# Designing an antibody Fv against a DUF4926 domain

The target is a DUF4926 domain-containing protein from Rhodospirillales: MQVVYVYQGGRDQALEGEVLELFPGARTLAATPGMQGMTEVTLEFPGGPVPDAVDRLRAMPRIVDAAPGSLGEGA

The starting Fv, numbered sequentially along each chain: VH: QVQLQQPGAELVKPGASVKLSCKASGYTSTRGSMHWVKQRPGRGLEWIGRIYPTDDDTKYNEKFKSKATLTVDKPSSTAYMQLSSLTSEDSAVYYCARKGFGNNVFDFYWGQGTTVTVSS VL: QAVVTQESALTTSPGETVTLTCRSSTGAVTTSNFANWVQEKPDHLFTGLIGGTSIRFPGVPARFSGSLIGNKAALTITGAQTEDEAIYFCALKYGNFQVFGGGTKLTVL

Here is the predicted structure of the unmutated complex.
Amino acid sequence: MQVVYVYQGGRDQALEGEVLELFPGARTLAATPGMQGMTEVTLEFPGGPVPDAVDRLRAMPRIVDAAPGSLGEGA
Amino acid sequence: QVQLQQPGAELVKPGASVKLSCKASGYTSTRGSMHWVKQRPGRGLEWIGRIYPTDDDTKYNEKFKSKATLTVDKPSSTAYMQLSSLTSEDSAVYYCARKGFGNNVFDFYWGQGTTVTVSS
Amino acid sequence: QAVVTQESALTTSPGETVTLTCRSSTGAVTTSNFANWVQEKPDHLFTGLIGGTSIRFPGVPARFSGSLIGNKAALTITGAQTEDEAIYFCALKYGNFQVFGGGTKLTVL
């Protein structure tokens, strides 16, 4: 299972670490800068689905938005 | 450019239901959310709720939870809001507004609104 | 449920700087509320201006800026123009929910 989340600002590994602490077993696959000074992060759950992950991310104070990710199409 | 098309007006009777449509085009990402907003004269804007087309996740303002039902038809890129058990308090202009994702995650694009008139 | 409060009306003149504010009943407005500003002109014409507290929507004139001032979100128009006469709404995000303010009618004389 993959999800994508977006936060405001340049890459912030401390924030990404806080996200990983809230989702045990998750790992960060990529962090990509956006055009409006955002950072988009792809998060993976190798242990299978976490049903409320996107909903929980959408509610987090520093998370601008989140959505289901694609399963690595392309590279 | 994102464009949202809504019908101009709906005339309905008390106690009936109405299903309002919002056809979207010009998206750069399908991951954004569709929001619905009520406007009555002198009362400002009331956020009704929002739905994500990608996962059908829906959140409602508690005031509207038993009044409104949000759905999306992904093939036609059309969002719907059904309003049930209509009363005169439901007479308003209803807007859809699309929030972006990624590069334009803060951007809101507004439809022109549908005027709903509830009349005997 | 949170209540978002704005000035009912403000009057300014062409060339002046005016600041509209957006207050939360739950406490100080922070960047976690992702303040959003929208302009309504006649015939229900809604145009997004600012999101994420301070990020201008593409095509929005540079005279519009967003910030936090004290415990409130703020929309500042630096060098107001006659076409800026409109109603301005703010919206604040609370977790998965949004709440709009009552709107500020800006008159430019």

All structures and outcomes here are computed predictions, not measurements, and real binding may differ.

## CDR-L1 and the heavy-chain loops

What impact does light p.Phe34Leu have? Predicted binding strength is about the same, so the starting design remains the current lead. In CDR-L1, phenylalanine lies against the target's Arg62, Ile63 and Val64, while leucine keeps only Val64. The ring's extra reach seems dispensable.

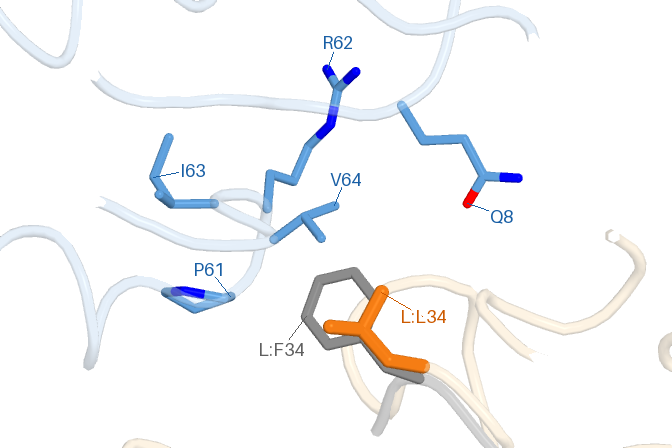
Light p.Phe34Leu near the target's Arg62, Ile63 and Val64, with the old side chain gray, the new one orange and target residues blue. In every panel, a dashed line is a polar contact in that particular model; the text counts only contacts that most of the models share.

How would heavy p.Gly102Gln with p.Asn104Asp alter engagement? Modelled engagement hardly changes, and neither is kept. These CDR-H3 positions, previously marginal, now meet the target's Glu40 and Met35, respectively. However, heavy Lys99 loses its salt bridge to target Asp65, so gains and losses may cancel.

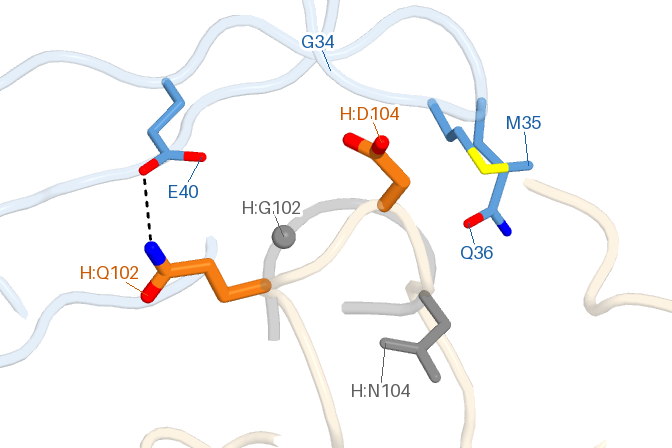
Heavy p.Gly102Gln and p.Asn104Asp near the target's Met35, Gln36 and Glu40.

Does heavy p.Tyr52Arg with light p.Ser32Ile compromise binding? Yes, severely in the prediction, which finds no reliable placement. In the current lead, Tyr52 of CDR-H2 rests against the target's Arg58 and hydrogen-bonds to its Asp65, while Ser32 of CDR-L1 bonds to the backbone of target Pro61. Arginine might repel Arg58, and isoleucine lacks serine's hydroxyl, but their effects cannot be separated.

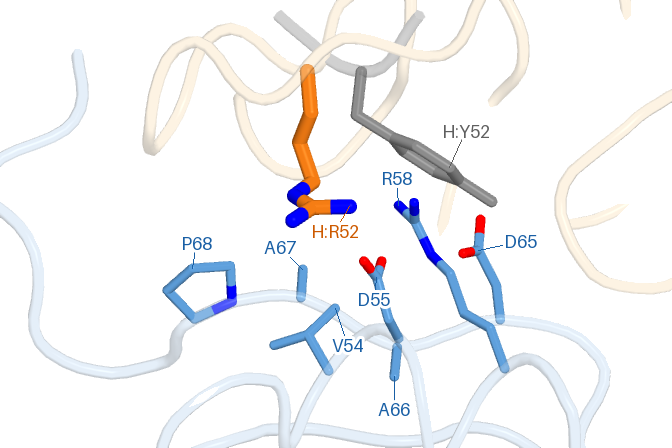
Heavy p.Tyr52Arg near the target's Arg58 and Asp65.

## CDR-H3 and its light-chain neighbors

Would a colleague be right that heavy p.Val105Ala binds more poorly? No, it is predicted to bind more strongly and becomes the current lead. This CDR-H3 valine presses on the target's Met38 and Val64, which alanine only grazes, and heavy Asn103 shifts from target Met35 to Gly34. Less bulk may let the loop settle, though the contacts do not explain the gain.

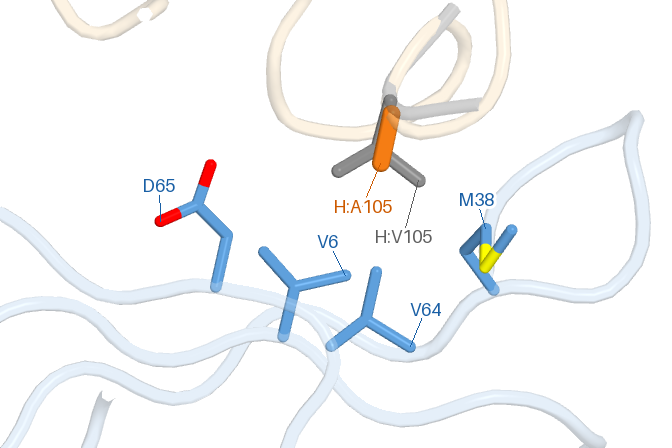
Heavy p.Val105Ala near the target's Met38 and Val64.

How does heavy p.Asn103Asp with light p.Lys93Arg fare? It fares better in the model, and both changes enter the current lead. Asp103 keeps the contact with target Gly34 and adds hydrogen bonds to the backbone of Met35 and Gln36. In CDR-L3, lysine bonded to the target backbone at Arg58 and Val64, whereas arginine reaches Met60, Ile63 and Val64. Carboxylates suit backbone NH groups and guanidinium suits carbonyls, so either change could be responsible.

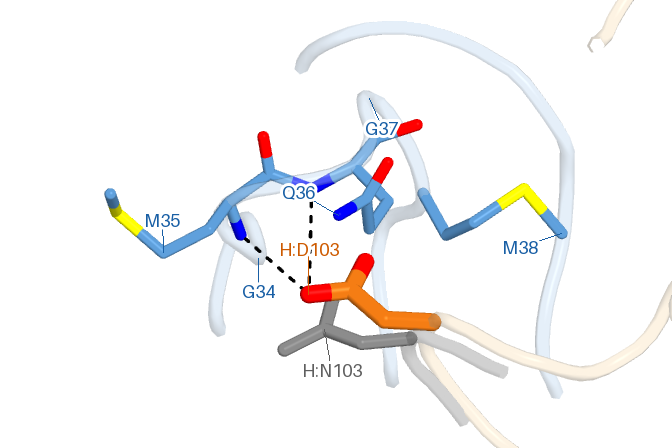
Heavy p.Asn103Asp beside the target's Gly34 to Met38.

Is heavy p.Phe106His beneficial, detrimental or neutral? It is predicted to be neutral and is set aside. Like phenylalanine, this CDR-H3 histidine covers the target's Met38 and Val64, and it turns the contact with Gln8 into a hydrogen bond. That bond may merely repay the cost of shedding water.

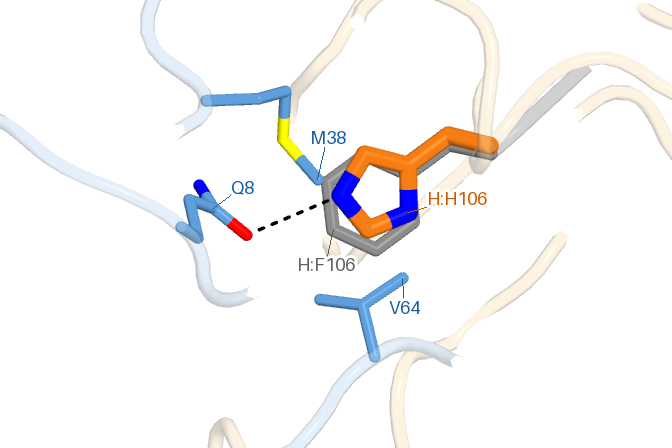
Heavy p.Phe106His near the target's Gln8, Met38 and Val64.

What is the impact of heavy p.Lys99Gly with light p.Gly52Asp and p.Asn96Glu? Predicted binding strength falls sharply, and no dependable complex emerges. Lys99 of CDR-H3 had only brushed the target's Val64 and Asp65, the Gly52 backbone in CDR-L2 bonded to its Gln8, and Asn96 of CDR-L3 lay against its Arg58 and Ala59. The mutant becomes more negative facing an already acidic target, a possible cause, but no single change can be blamed.

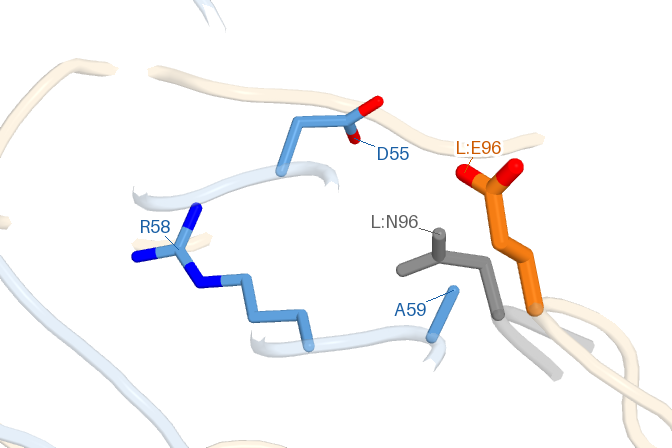
Light p.Asn96Glu, laid onto the earlier design's pose, near the target's Asp55, Arg58 and Ala59.

What would heavy p.Phe101Ser and p.Gly102Ser with light p.Ser32Leu do to engagement? They are expected to weaken it greatly. Phe101 of CDR-H3 covers the target's Val4, Val6, Asp65, Ala66 and Ala67, whereas serine offers just a hydrogen bond to Asp65. Ser102 makes no lasting contact, Leu32 touches target Pro61 and Arg62 without serine's bond, and heavy Asp103 loses backbone bonds. Uncovering the hydrophobic patch is a plausible cause, though untested alone.

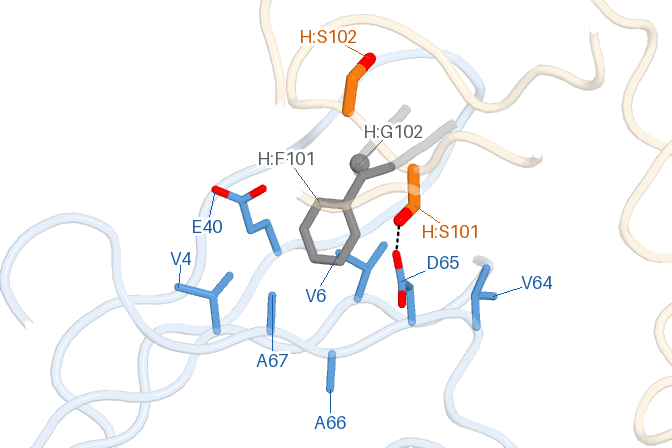
Heavy p.Phe101Ser and p.Gly102Ser near the target's Val4, Val6, Glu40 and Asp65 to Ala67.

Does heavy p.Gly100His compromise binding? Yes, the model has it binding less well. This CDR-H3 glycine skims target Asp65, and histidine finds no steady partner. Neighboring Phe101 slips off the target's Val4 and Ala67, suggesting that glycine permits the loop shape that seats the ring.

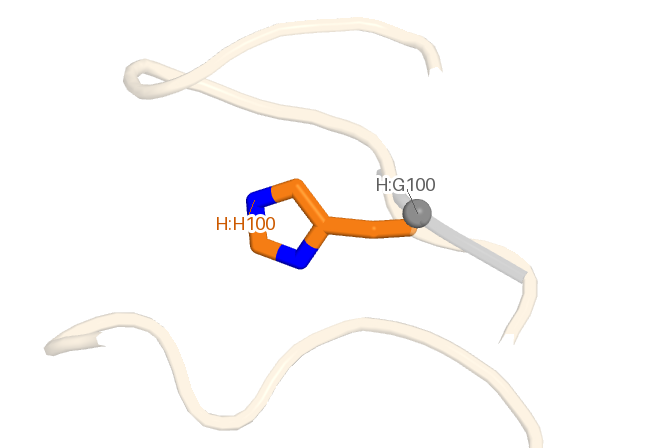
Heavy p.Gly100His, with no target residue close enough to be drawn.

## CDR-H2 and CDR-L3

Is a colleague right to expect poorer binding from heavy p.Thr54Ile and p.Thr58Ile with light p.Gln98Leu? No, predicted binding is stronger, and all three join the current lead. In CDR-H2, Ile54 nestles against target Pro68, which threonine scarcely reached, and heavy Arg31 gains a bond to that proline's backbone. Heavy position 58 and light position 98, in CDR-L3, have no steady target contact before or after. Nonpolar contact with proline could explain the gain, but the changes share the credit.

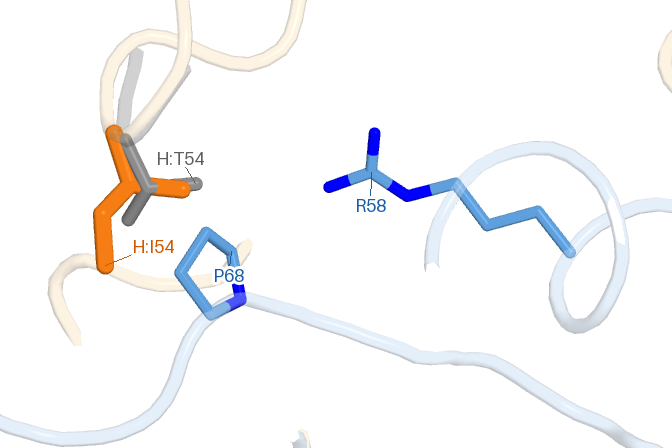
Heavy p.Thr54Ile near the target's Arg58 and Pro68.

How does heavy p.Asp55Asn compare with the current lead? It fares far worse in the prediction. This CDR-H2 residue still touches target Pro68 but loses its salt bridge to Arg58, which now lies near the like-charged heavy Arg50. Since asparagine is almost the same size as aspartate, charge is probably what matters.

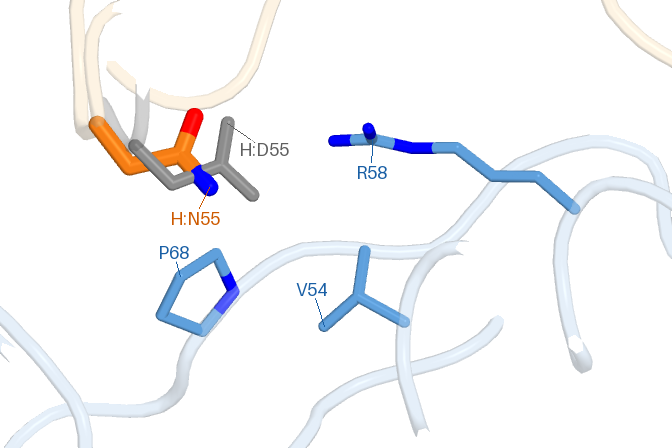
Heavy p.Asp55Asn near the target's Val54, Arg58 and Pro68.

Which label fits heavy p.Asp55Asn with light p.Gly95Asp: beneficial, detrimental or neutral? Strongly detrimental, by prediction. The salt bridge disappears again, although heavy Tyr52 now hydrogen-bonds to target Arg58. Asp95 in CDR-L3, like glycine, stays at the fringe of the target's Arg58 and Ala59. A nearby acid apparently cannot replace a well-placed one.

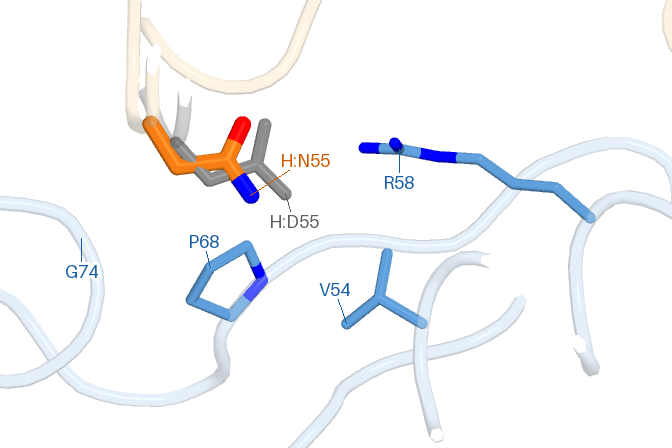
Heavy p.Asp55Asn near the target's Val54, Arg58, Pro68 and Gly74.

What impact does light p.Arg93Leu have? Predicted binding strength decreases. Leucine cannot donate arginine's hydrogen bonds to the target backbone at Met60, Ile63 and Val64, and light Asn96 also leaves the target's Arg58 and Ala59. Arginine seems to anchor CDR-L3.

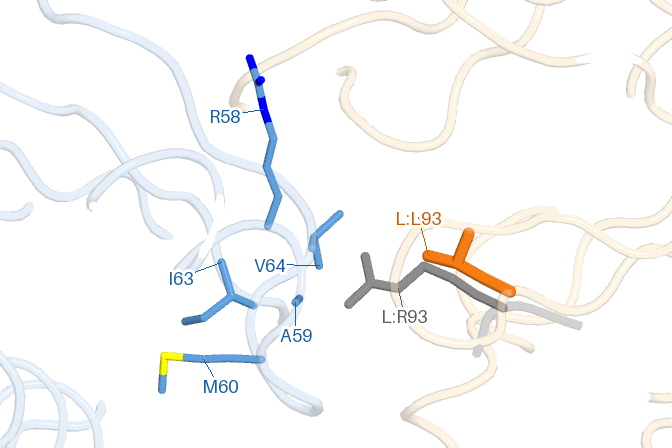
Light p.Arg93Leu near the target's Met60, Ile63 and Val64.

## The aromatic positions and their surroundings

How would heavy p.Phe106Gly alter engagement? Modelled engagement is essentially unchanged, and the current lead stays. Removing the ring gives up close contact with the target's Gln8, Met38 and Val64, and heavy Asp103 loses some backbone bonds. Light Ile55 of CDR-L2 now meets Gln8 and Met38, perhaps compensating.

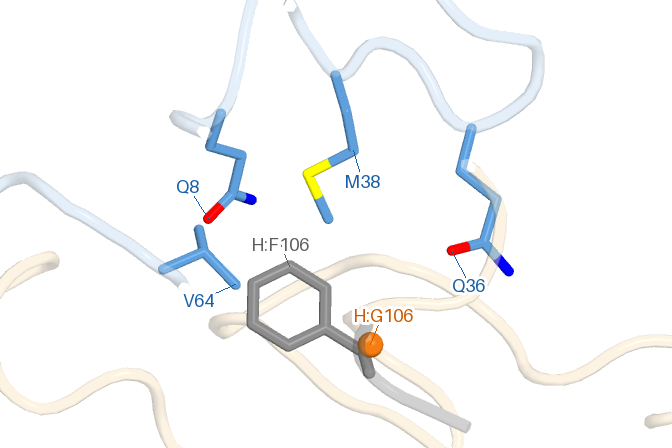
Heavy p.Phe106Gly near the target's Gln8, Gln36, Met38 and Val64.

Do heavy p.Tyr52His and p.Gly102Tyr with light p.Ser32Tyr compromise binding? Yes, predicted binding is weaker. Each gains a hydrogen bond: His52 to the target's Arg58, Tyr102 to its Glu40 and Tyr32 to its Arg62. Yet the serine's bond to target Pro61 goes, as do heavy Asp103's bonds to Met35 and Gln36. The new bonds may be worth less than the backbone bonds they displace.

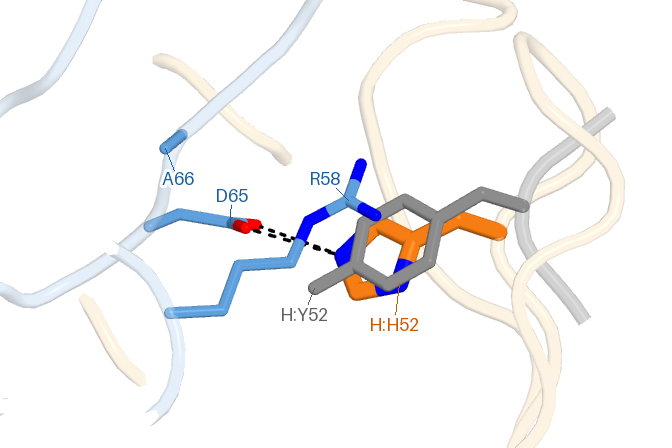
Heavy p.Tyr52His near the target's Arg58, Asp65 and Ala66.

Is a colleague right that heavy p.Phe106Tyr with light p.Arg93Leu binds more poorly? Yes, far more poorly in the model. Tyrosine keeps the ring's contacts and hydrogen-bonds to target Gln8, but light Gly52 loses its own bond there, and Leu93 again holds nothing. The drop exceeds that of p.Arg93Leu alone, so tyrosine appears to add a cost in this setting, perhaps by competing for Gln8.

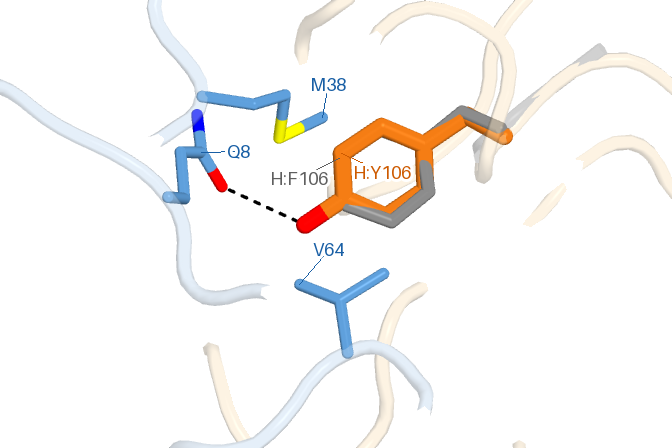
Heavy p.Phe106Tyr near the target's Gln8, Met38 and Val64.

How does the mutant with heavy p.Asp103Asn, p.Ala105Pro and p.Phe106Leu fare? About equally, by prediction, so it is not adopted. Asn103 touches target Met35 but gives up aspartate's backbone bonds. Pro105 rests on the target's Met38 and Val64, where alanine hardly reached, while Leu106 keeps Met38 and bonds through its backbone to Gln36. This stretch of CDR-H3 seems to allow alternative arrangements.

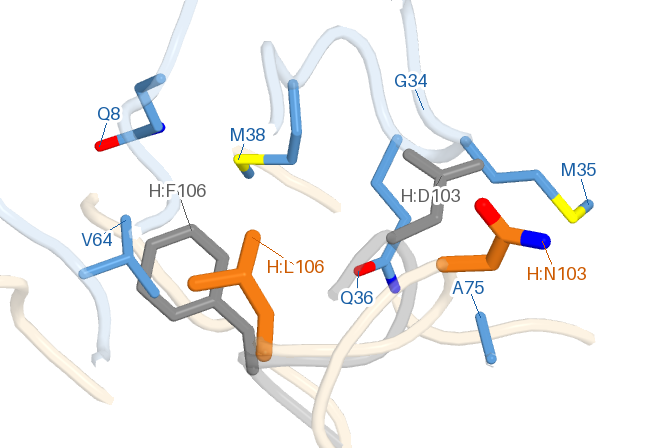
Heavy p.Asp103Asn and p.Phe106Leu near the target's Gln8, Met35, Gln36, Met38 and Val64.

Are heavy p.Tyr52Arg, p.Gly102Gln and p.Phe106Asn together beneficial, detrimental or neutral? They are predicted to be highly detrimental, and the Fv docks differently. Arg52 leaves the target's Arg58 and Asp65 to graze Ala75, Gln102 meets its Ser70, and Asn106 has no stable contact. Both mutants carrying Arg52 lose the original pose, which casts suspicion on it, although it is never tested alone.

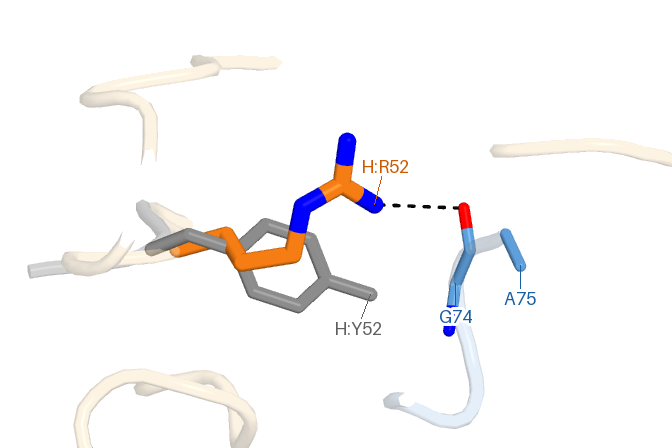
Heavy p.Tyr52Arg, with the old binder laid onto the mutant's pose, near the target's Gly74 and Ala75.

## What the target wants from a binder

The best design carries heavy p.Thr54Ile, p.Thr58Ile, p.Asn103Asp and p.Val105Ala with light p.Lys93Arg and p.Gln98Leu. It is predicted to bind far better than the start, through a confidently modelled interface.

Its sequence is: VH: QVQLQQPGAELVKPGASVKLSCKASGYTSTRGSMHWVKQRPGRGLEWIGRIYPIDDDIKYNEKFKSKATLTVDKPSSTAYMQLSSLTSEDSAVYYCARKGFGDNAFDFYWGQGTTVTVSS VL: QAVVTQESALTTSPGETVTLTCRSSTGAVTTSNFANWVQEKPDHLFTGLIGGTSIRFPGVPARFSGSLIGNKAALTITGAQTEDEAIYFCALRYGNFLVFGGGTKLTVL

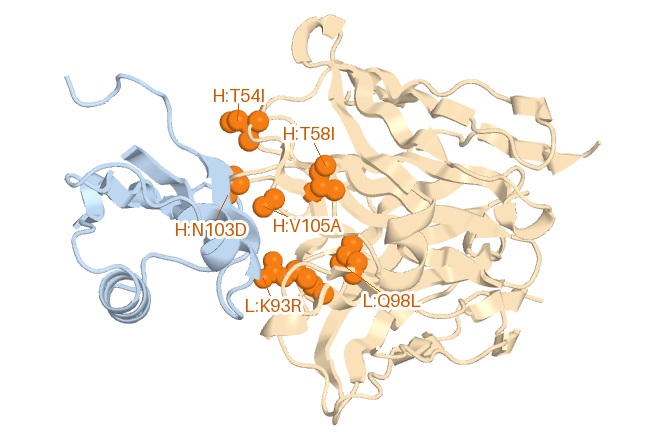
The final complex, with the target pale blue, the binder pale orange and side chains that differ from the start as orange spheres.

The predictions most clearly favor an acid at heavy 55, paired with target Arg58, and a long hydrogen-bond donor such as arginine at light 93, facing the target backbone at Met60, Ile63 and Val64. They also favor glycine at heavy 100 and alanine over valine at heavy 105.

On evidence from combined changes, they favor heavy Phe101 on the target's valine and alanine patch, heavy Tyr52 beside its Arg58 and Asp65, heavy Ile54 against its Pro68, and a small hydroxyl side chain at light 32 for its Pro61 backbone. Heavy Asp103 suits the target backbone around Met35, though it seems replaceable when its neighbors also change. Light 34 accepts leucine, and heavy 106 accepts histidine or even glycine.

The predictions argue against neutralizing heavy Asp55, making light 93 nonpolar, enlarging heavy Gly100 and, less certainly, placing arginine at heavy 52. Extra hydrogen bonds to the target's Gln8 or Glu40 bring no predicted gain in these mutants.